A binder for this site has to cover a nonpolar helical surface while accommodating the hydroxyl groups and positive charges around it. The target is a PadR family transcriptional regulator from unclassified Desulfurococcales, possibly a single domain of it. All structures and binding effects here are computed, not measured in a laboratory.

Target sequence: MPARNVLVRLERKLTVENLWLFIIASLLEGPTYAYDVRRRIRKYFGFSPSTITLYAVIYMLRREGLIRVASEQPKTYGVTEDGARALAEAVRYLEVSVDRIRGLMKRCSCTEGGGARPSS

Starting binder: KRKKLSRAELKEIVERAFEEYGGNGIYALVGALFEIAELVDDSSENTLENLEEFIDVLEEEAEDDDDDFYGFAAETVKKLYDDLKEEEEAQ

Predicted starting complex, target first:
């Protein structure tokens, strides 16, 4: 498989298949309804989930206690304390992973060329 | 993308998802919904029609199911459908 295929797969894994990250992040500024969550995700992260995918993940997050219904008319969703904590932990995990990969890349000038820190 | 999935296709999708996730109800249902989302175009009309048919399939499966999964799935998709319909009508 060409490198392009693995990057497409990575993008899908980081966006659609982990949509919960972006739903919770979009709700940090305040509760809103599902249609507006999709608008916020497009605005802040540059992609738009399908309607079915969005609602499926919203219901999973409600069942997991990571978001809650904040009002019924209109039905709006807000982040719970557990949801905010889960997002923070996920962000930390991603930061650590990126930092470790970047550290190895600095040992090999073939990928970064003129890295942030000289080897000597 | 298609306008509509057949009842047989919807049944195969949910059965495969249930088998893959070992009966973990919410994750199996989300997996099935992801596959439906991949196959059906995202118009409001097509979304509602496919979800209606999916609910019917799940309710039929629940009648023969000693496991509570299909009943749970039907109830969950119905709530999702009602919320989506209410939000679309409010637009």
């Amino acid at each position: 498989m060409p490198a392009r295929n693995v990057l497409v797969r990575l993008e899908r894994k980081l966006t659609v298949e982990n949509l919960w990250l972006f739903i919770i992040a979009s709700l940090l500024e305040g509760p809103t309804y599902a249609y507006d969550v999709r608008r916020r995700i497009r605005k802040y992260f540059g992609f738009s989930p399908s309607t079915i995918t969005l609602y499926a993940v919203i219901y999973m997050l409600r069942r997991e206690g990571l978001i809650r219904v904040a009002s019924e008319q209109p039905k709006t969703y807000g982040v719970t304390e557990d949801g905010a904590r889960a997002l923070a932990e996920a962000v930390r995990y991603l930061e650590v992973s990126v930092d470790r990969i970047r550290g190895l890349m600095k040992r090999c000038s073939c990928t970064e060329g003129g890295g942030a820190r000289p080897s000597s | 993308k298609r306008k509509k999935l057949s009842r047989a296709e919807l049944k195969e999708i949910v059965e495969r998802a249930f088998e893959e996730y070992g009966g973990n109800g919410i994750y199996a249902l989300v997996g099935a919904l992801f596959e439906i989302a991949e196959l059906v175009d995202d118009s409001s009309e097509n979304t509602l029609e496919n979800l209606e048919e999916f609910i019917d399939v799940l309710e039929e499966e629940a009648e023969d199911d000693d496991d509570d999964f299909y009943g749970f799935a039907a109830e969950t998709v119905k709530k999702l459908y009602d919320d989506l319909k209410e939000e679309e009508e409010a637009q």

The binder has 91 residues and meets the target mainly through its second and fourth helices and a loop. Each mutant is made from the baseline, the best design so far, and compared with it. Substituted positions are always the binder's.

## Mutant 1: Leu33, Glu38 and Gln91

Tyrosine in place of Leu33, aspartate in place of Glu38 and isoleucine in place of Gln91 are predicted to diminish binding greatly. No reliable complex emerges. Leu33 packs against target Ile52 and Ala56 in the baseline, while the other two only graze the target. Crowding at position 33 is plausible but not isolated.

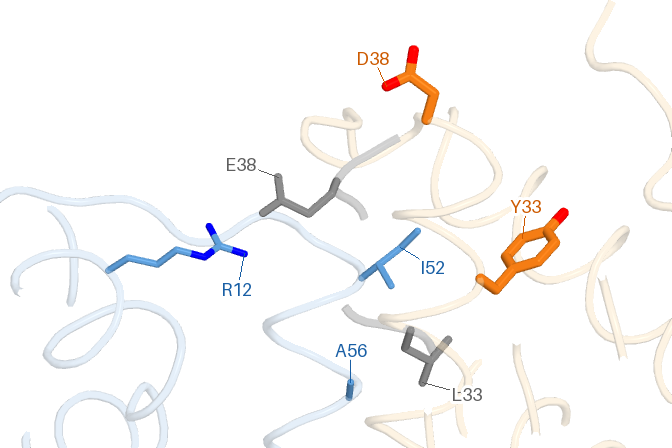
Tyr33 and Asp38 overlaid on the baseline pose near target Arg12, Ile52 and Ala56, with old side chains gray, new ones orange and target residues blue. Only one of the repeated predictions is pictured each time, with dashes for its possible hydrogen bonds; the discussion ignores those that don't recur across predictions.

## Mutant 2: Asp42

With glutamate in place of Asp42, predicted affinity decreases. This loop residue still touches target Ser50 and hydrogen-bonds to Thr51, including its backbone, but loses its salt bridge to Arg38. The extra methylene probably shifts the carboxylate.

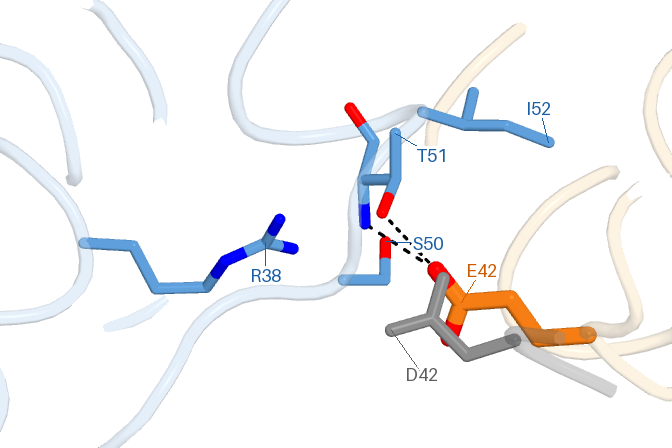
Glu42 with target Arg38, Ser50, Thr51 and Ile52.

## Mutant 3: Glu88

Tyrosine in place of Glu88 is predicted to be neutral. The glutamate, on the fourth helix, has no lasting target contact, and the ring merely brushes target Thr51. The baseline stands.

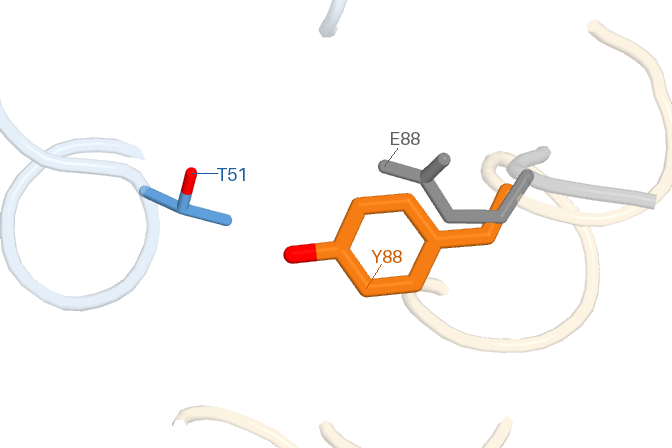
Tyr88 with target Thr51.

## Mutant 4: Thr47

With valine in place of Thr47, the modelled interface improves. Both side chains pack against target Ile52 from the third helix. Valine keeps threonine's branched shape but trades the hydroxyl for a methyl, which probably suits this nonpolar partner. Val47 joins the baseline.

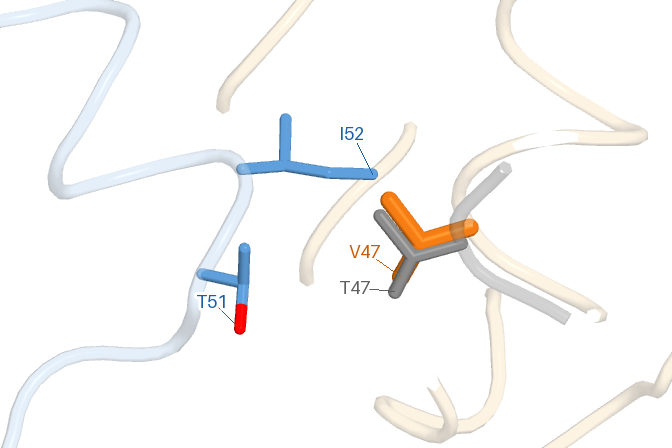
Val47 with target Thr51 and Ile52.

## Mutant 5: Ile26, Thr76 and Glu88

For leucine in place of Ile26, valine in place of Thr76 and tyrosine in place of Glu88, the predicted effect is strongly negative. Position 26 moves from target Met60 and Arg63 to Tyr59, which position 76 still touches. Position 88 loses a hydrogen bond to target Tyr35, present in the current baseline. Binder Tyr27 and Asp83 also lose contacts, so blame cannot be assigned.

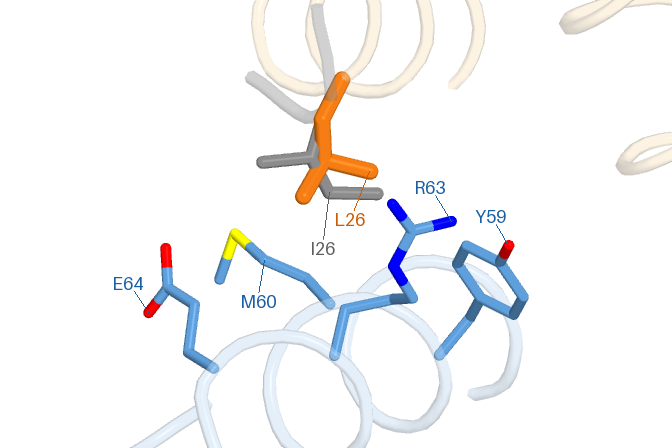
Leu26 with target Tyr59, Met60, Arg63 and Glu64.

## Mutant 6: Thr76

Valine in place of Thr76, alone, is predicted to be deleterious. Packing against target Tyr59 persists, but that tyrosine loses its hydrogen bonds to binder Lys79 and Asp83, while new packing appears elsewhere. The hydroxyl may suit this partly polar neighborhood, though the contacts do not settle the cause.

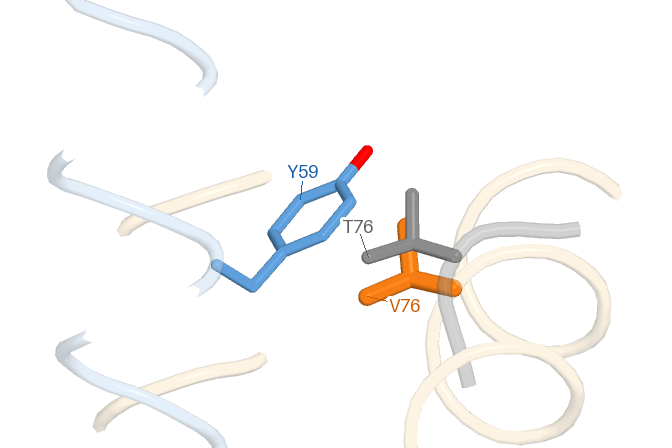
Val76 with target Tyr59.

## Mutant 7: Asp42

Glutamate in place of Asp42, now alongside Val47, sharply decreases predicted affinity. This time the hydrogen bonds to target Thr51 disappear, leaving only contact with Ser50. In both backgrounds, the longer acid seems a poorer geometric fit.

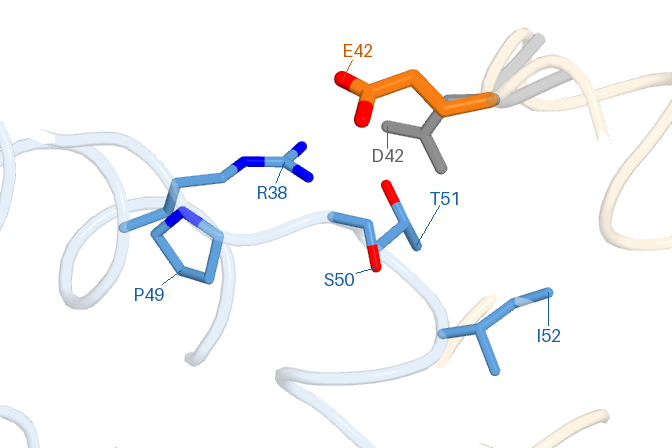
Glu42 with target Arg38, Pro49, Ser50, Thr51 and Ile52.

## Mutant 8: Leu33

Lysine in place of Leu33 is predicted to be highly deleterious, and the binder's placement becomes uncertain. Leucine covers target Ile52 and Ala56 from the second helix. Burying a charge there would probably cost hydration without supplying a partner.

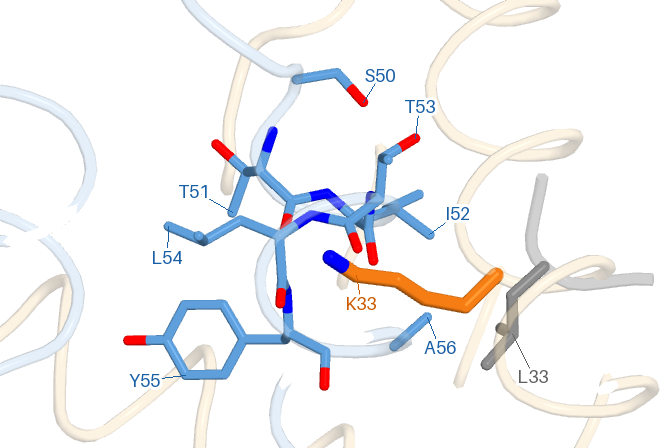
Lys33 overlaid on the baseline pose beside target Ser50 through Ala56.

## Mutant 9: Val47

The modelled interface deteriorates badly with tyrosine in place of Val47. The ring keeps target Ile52 and reaches Thr51, but binder Leu80 loses target Tyr59, and binder Glu87 loses target Tyr33. Its bulk may disturb how the fourth helix sits.

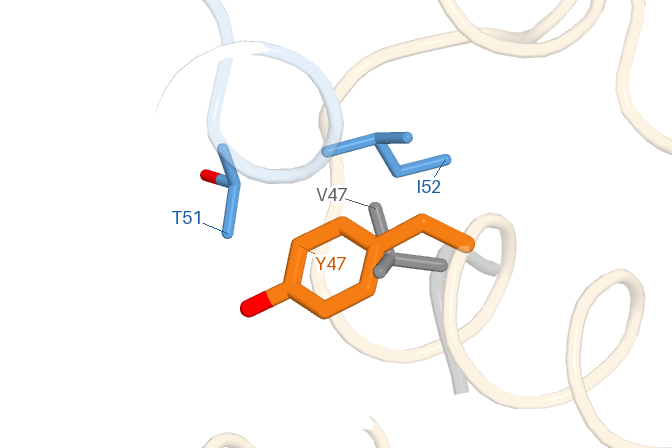
Tyr47 with target Thr51 and Ile52.

## Mutant 10: Lys79, Glu87 and Glu88

Glutamine in place of Lys79, arginine in place of Glu87 and phenylalanine in place of Glu88 greatly decrease predicted affinity. No dependable pose remains. In the baseline, Lys79 contacts target Tyr59 and both glutamates hydrogen-bond around Tyr35. Several polar interactions are thus at stake together.

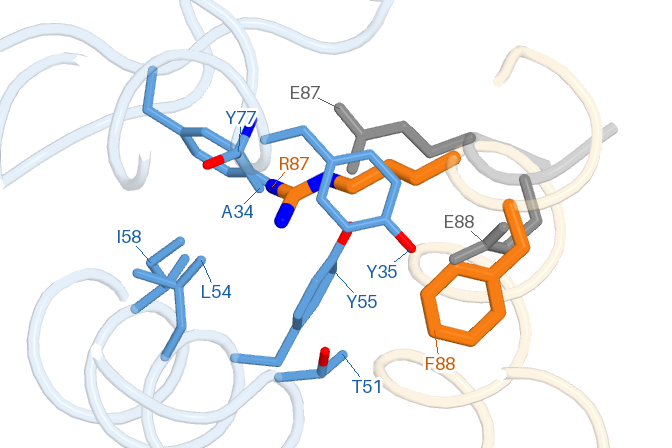
Arg87 and Phe88 overlaid on the baseline pose near target Ala34, Tyr35, Thr51 and Tyr55.

## Mutant 11: Leu33

Phenylalanine in place of Leu33 has a large negative predicted effect. The model cannot place the binder with confidence. Nonpolar character is evidently insufficient: a rigid ring may not fit where leucine meets target Ile52 and Ala56.

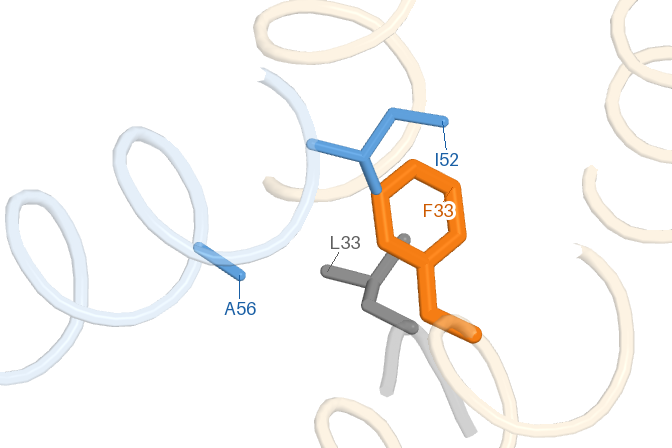
Phe33 with target Ile52 and Ala56.

## Mutant 12: Asp42

Serine in place of Asp42 is predicted to diminish binding severely. Position 42 lets go of target Ser50 and Thr51, and binder Asp83 loses its salt bridge to target Arg62. A short, neutral hydroxyl apparently cannot stand in for the carboxylate.

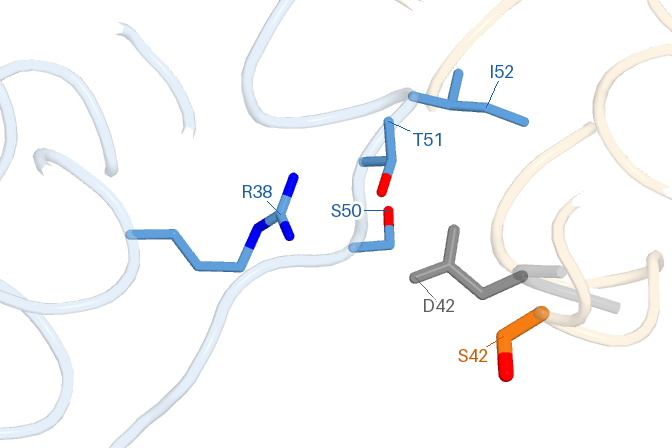
Ser42 with target Arg38, Ser50, Thr51 and Ile52.

## Mutant 13: Leu33

With alanine in place of Leu33, predicted affinity decreases steeply. The complex is again poorly defined. A methyl group probably leaves a gap over target Ile52 and Ala56, so this position appears sensitive to both too little and too much volume.

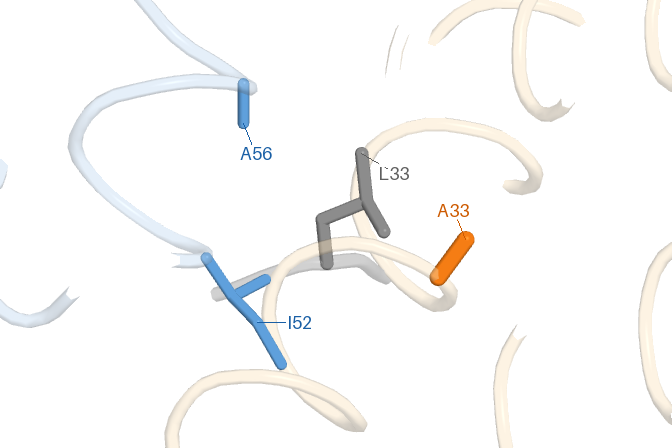
Ala33 overlaid on the baseline pose near target Ile52 and Ala56.

## Mutant 14: Glu87

Aspartate in place of Glu87 leaves predicted affinity about the same. The shorter acid gives up target Tyr33 and the backbone hydrogen bonds to Ala34 and Tyr35, but still hydrogen-bonds to Tyr55. New packing by binder Ile26, Leu80 and Asp83 may compensate. Glu87 stays in the baseline.

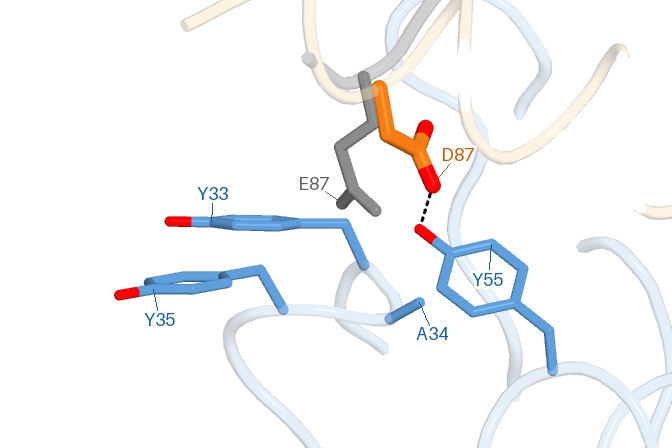
Asp87 with target Tyr33, Ala34, Tyr35 and Tyr55.

## Mutant 15: Glu87

Arginine in place of Glu87, alone, is predicted to be strongly deleterious. No convincing binding mode is found. Either acid can accept a hydrogen bond from target Tyr55, whereas arginine is a bulky, positively charged donor, which probably explains the difference.

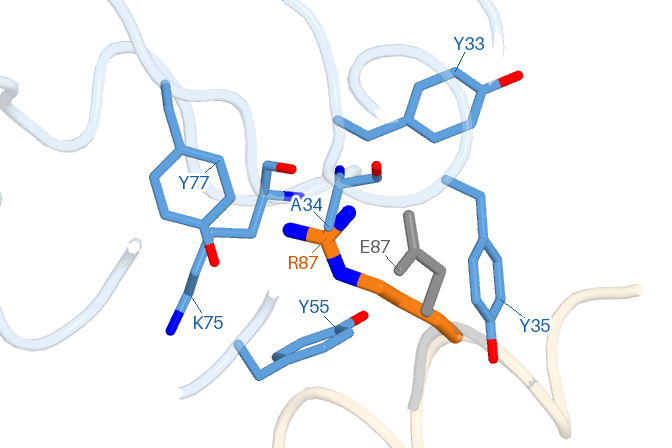
Arg87 overlaid on the baseline pose near target Tyr35, Tyr55 and Lys75.

## Mutant 16: Ile26, Asp56 and Leu84

Leucine in place of Ile26, glutamate in place of Asp56 and isoleucine in place of Leu84 are predicted to boost binding. Leu26 keeps target Met60 and Arg63 and adds Tyr59. Ile84 retains target Thr51 and Tyr55, and position 56 still has no steady contact. Binder Phe34, Val47 and Leu51 gain packing, although Lys79 and Asp83 lose their hydrogen bonds to target Tyr59.

Broader packing may explain the gain, but no single substitution earns the credit, especially as Leu26 also appears in mutant 5. All three enter the baseline.

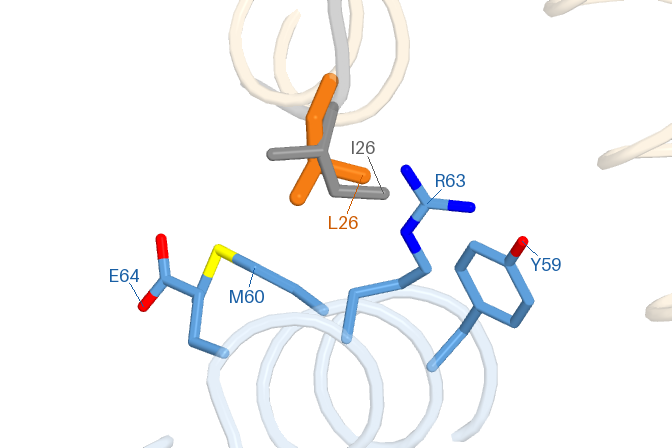
Leu26 with target Tyr59, Met60, Arg63 and Glu64.

## Mutant 17: Tyr27, Leu33 and Glu38

With phenylalanine in place of Tyr27, methionine in place of Leu33 and phenylalanine in place of Glu38, the modelled interface deteriorates sharply. The pose becomes unreliable. The substitutions remove the hydroxyl that bonds to target Glu64, the leucine on Ile52, and the acid now paired with Arg12. Any of these could matter.

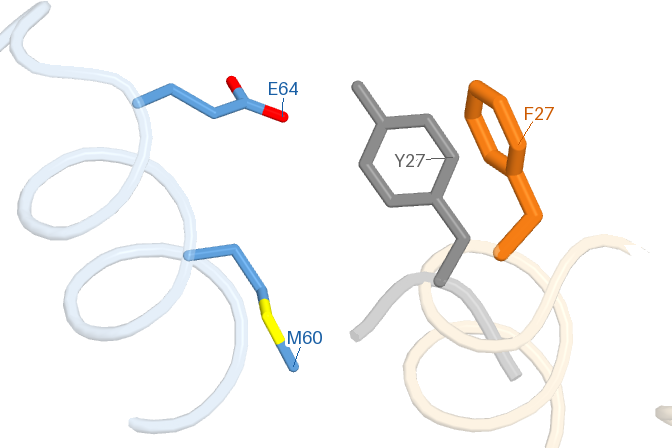
Phe27 with target Met60 and Glu64.

## Mutant 18: Tyr27, Leu33 and Ile36

Asparagine in place of Tyr27, tryptophan in place of Leu33 and lysine in place of Ile36 are predicted to diminish binding greatly. No trustworthy complex results. Tyr27's ring on target Met60 is removed, while bulk and charge arrive near Ile52, which Ile36 only skims. Their effects cannot be separated.

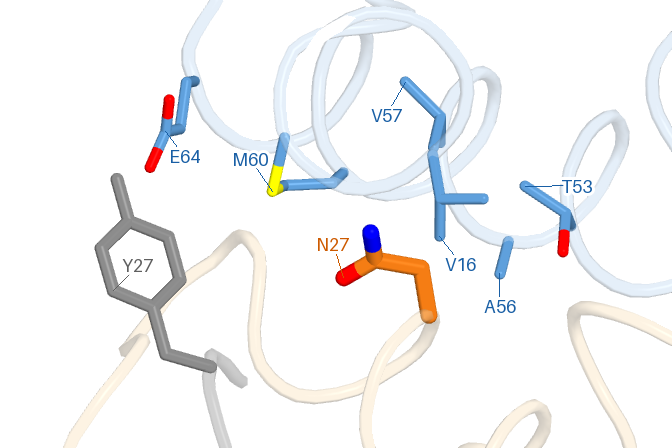
Asn27 overlaid on the baseline pose near target Ala56, Val57, Met60 and Glu64.

## Mutant 19: Ala37, Glu38 and Phe72

The predicted effect of histidine in place of Ala37, aspartate in place of Glu38 and leucine in place of Phe72 is strongly negative. The binder has no well-defined position. Histidine may crowd target Ile52, where alanine packs, and aspartate may fall short of Arg12. Phe72 has only marginal contact with target Arg63. None is tested alone.

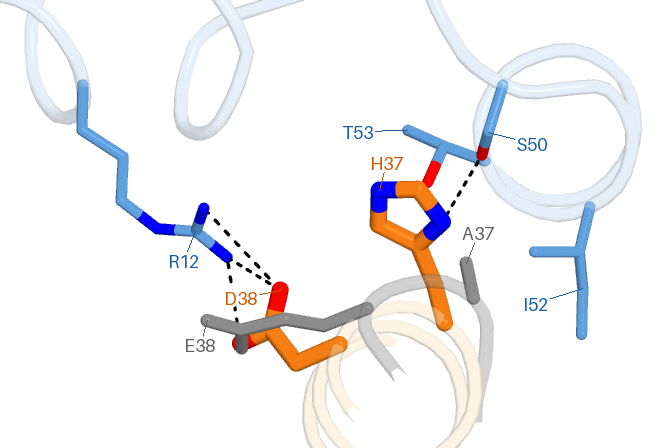
His37 and Asp38 with target Arg12, Ser50, Ile52 and Thr53.

## What the target asks of a binder

The best design is mutant 16, which carries Leu26, Val47, Glu56 and Ile84. Its interface is confidently modelled, and its predicted affinity is far above that of the start.

Final binder: KRKKLSRAELKEIVERAFEEYGGNGLYALVGALFEIAELVDDSSENVLENLEEFIEVLEEEAEDDDDDFYGFAAETVKKLYDDIKEEEEAQ

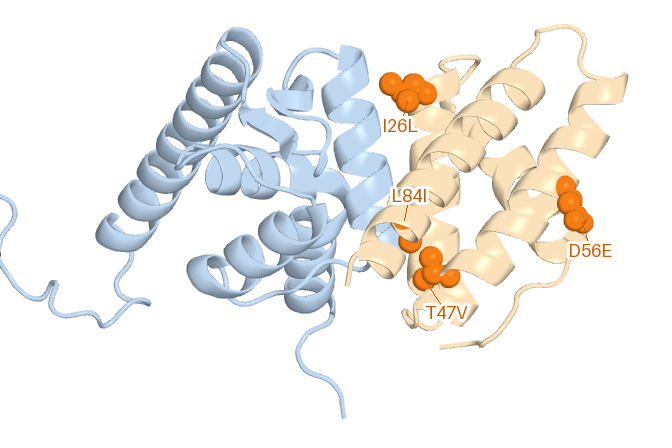
The final complex, with the target pale blue, the binder pale orange and side chains that differ from the start as orange spheres.

The predictions favor closely fitted aliphatic side chains around target Ile52: leucine at binder position 33 and valine at 47, with Ala37 alongside. Binder Leu26, Tyr27 and Val30 cover target Met60, binder Phe34 rests on Val57, and binder Leu80 and Ile84 meet Tyr55, though their individual contributions are not isolated.

At the polar margins, the predictions favor aspartate at binder position 42 for target Thr51, an acid at 87 for target Tyr55, and threonine over valine at 76. Binder Glu38 and Asp83 add modelled salt bridges, the first to target Arg12 and the second to Arg62 and Lys75.

The changes to avoid, according to these predictions, are a ring, a charge or a much smaller side chain at binder position 33, a bulky ring at 47, a longer or uncharged residue at 42, and charge reversal at 87.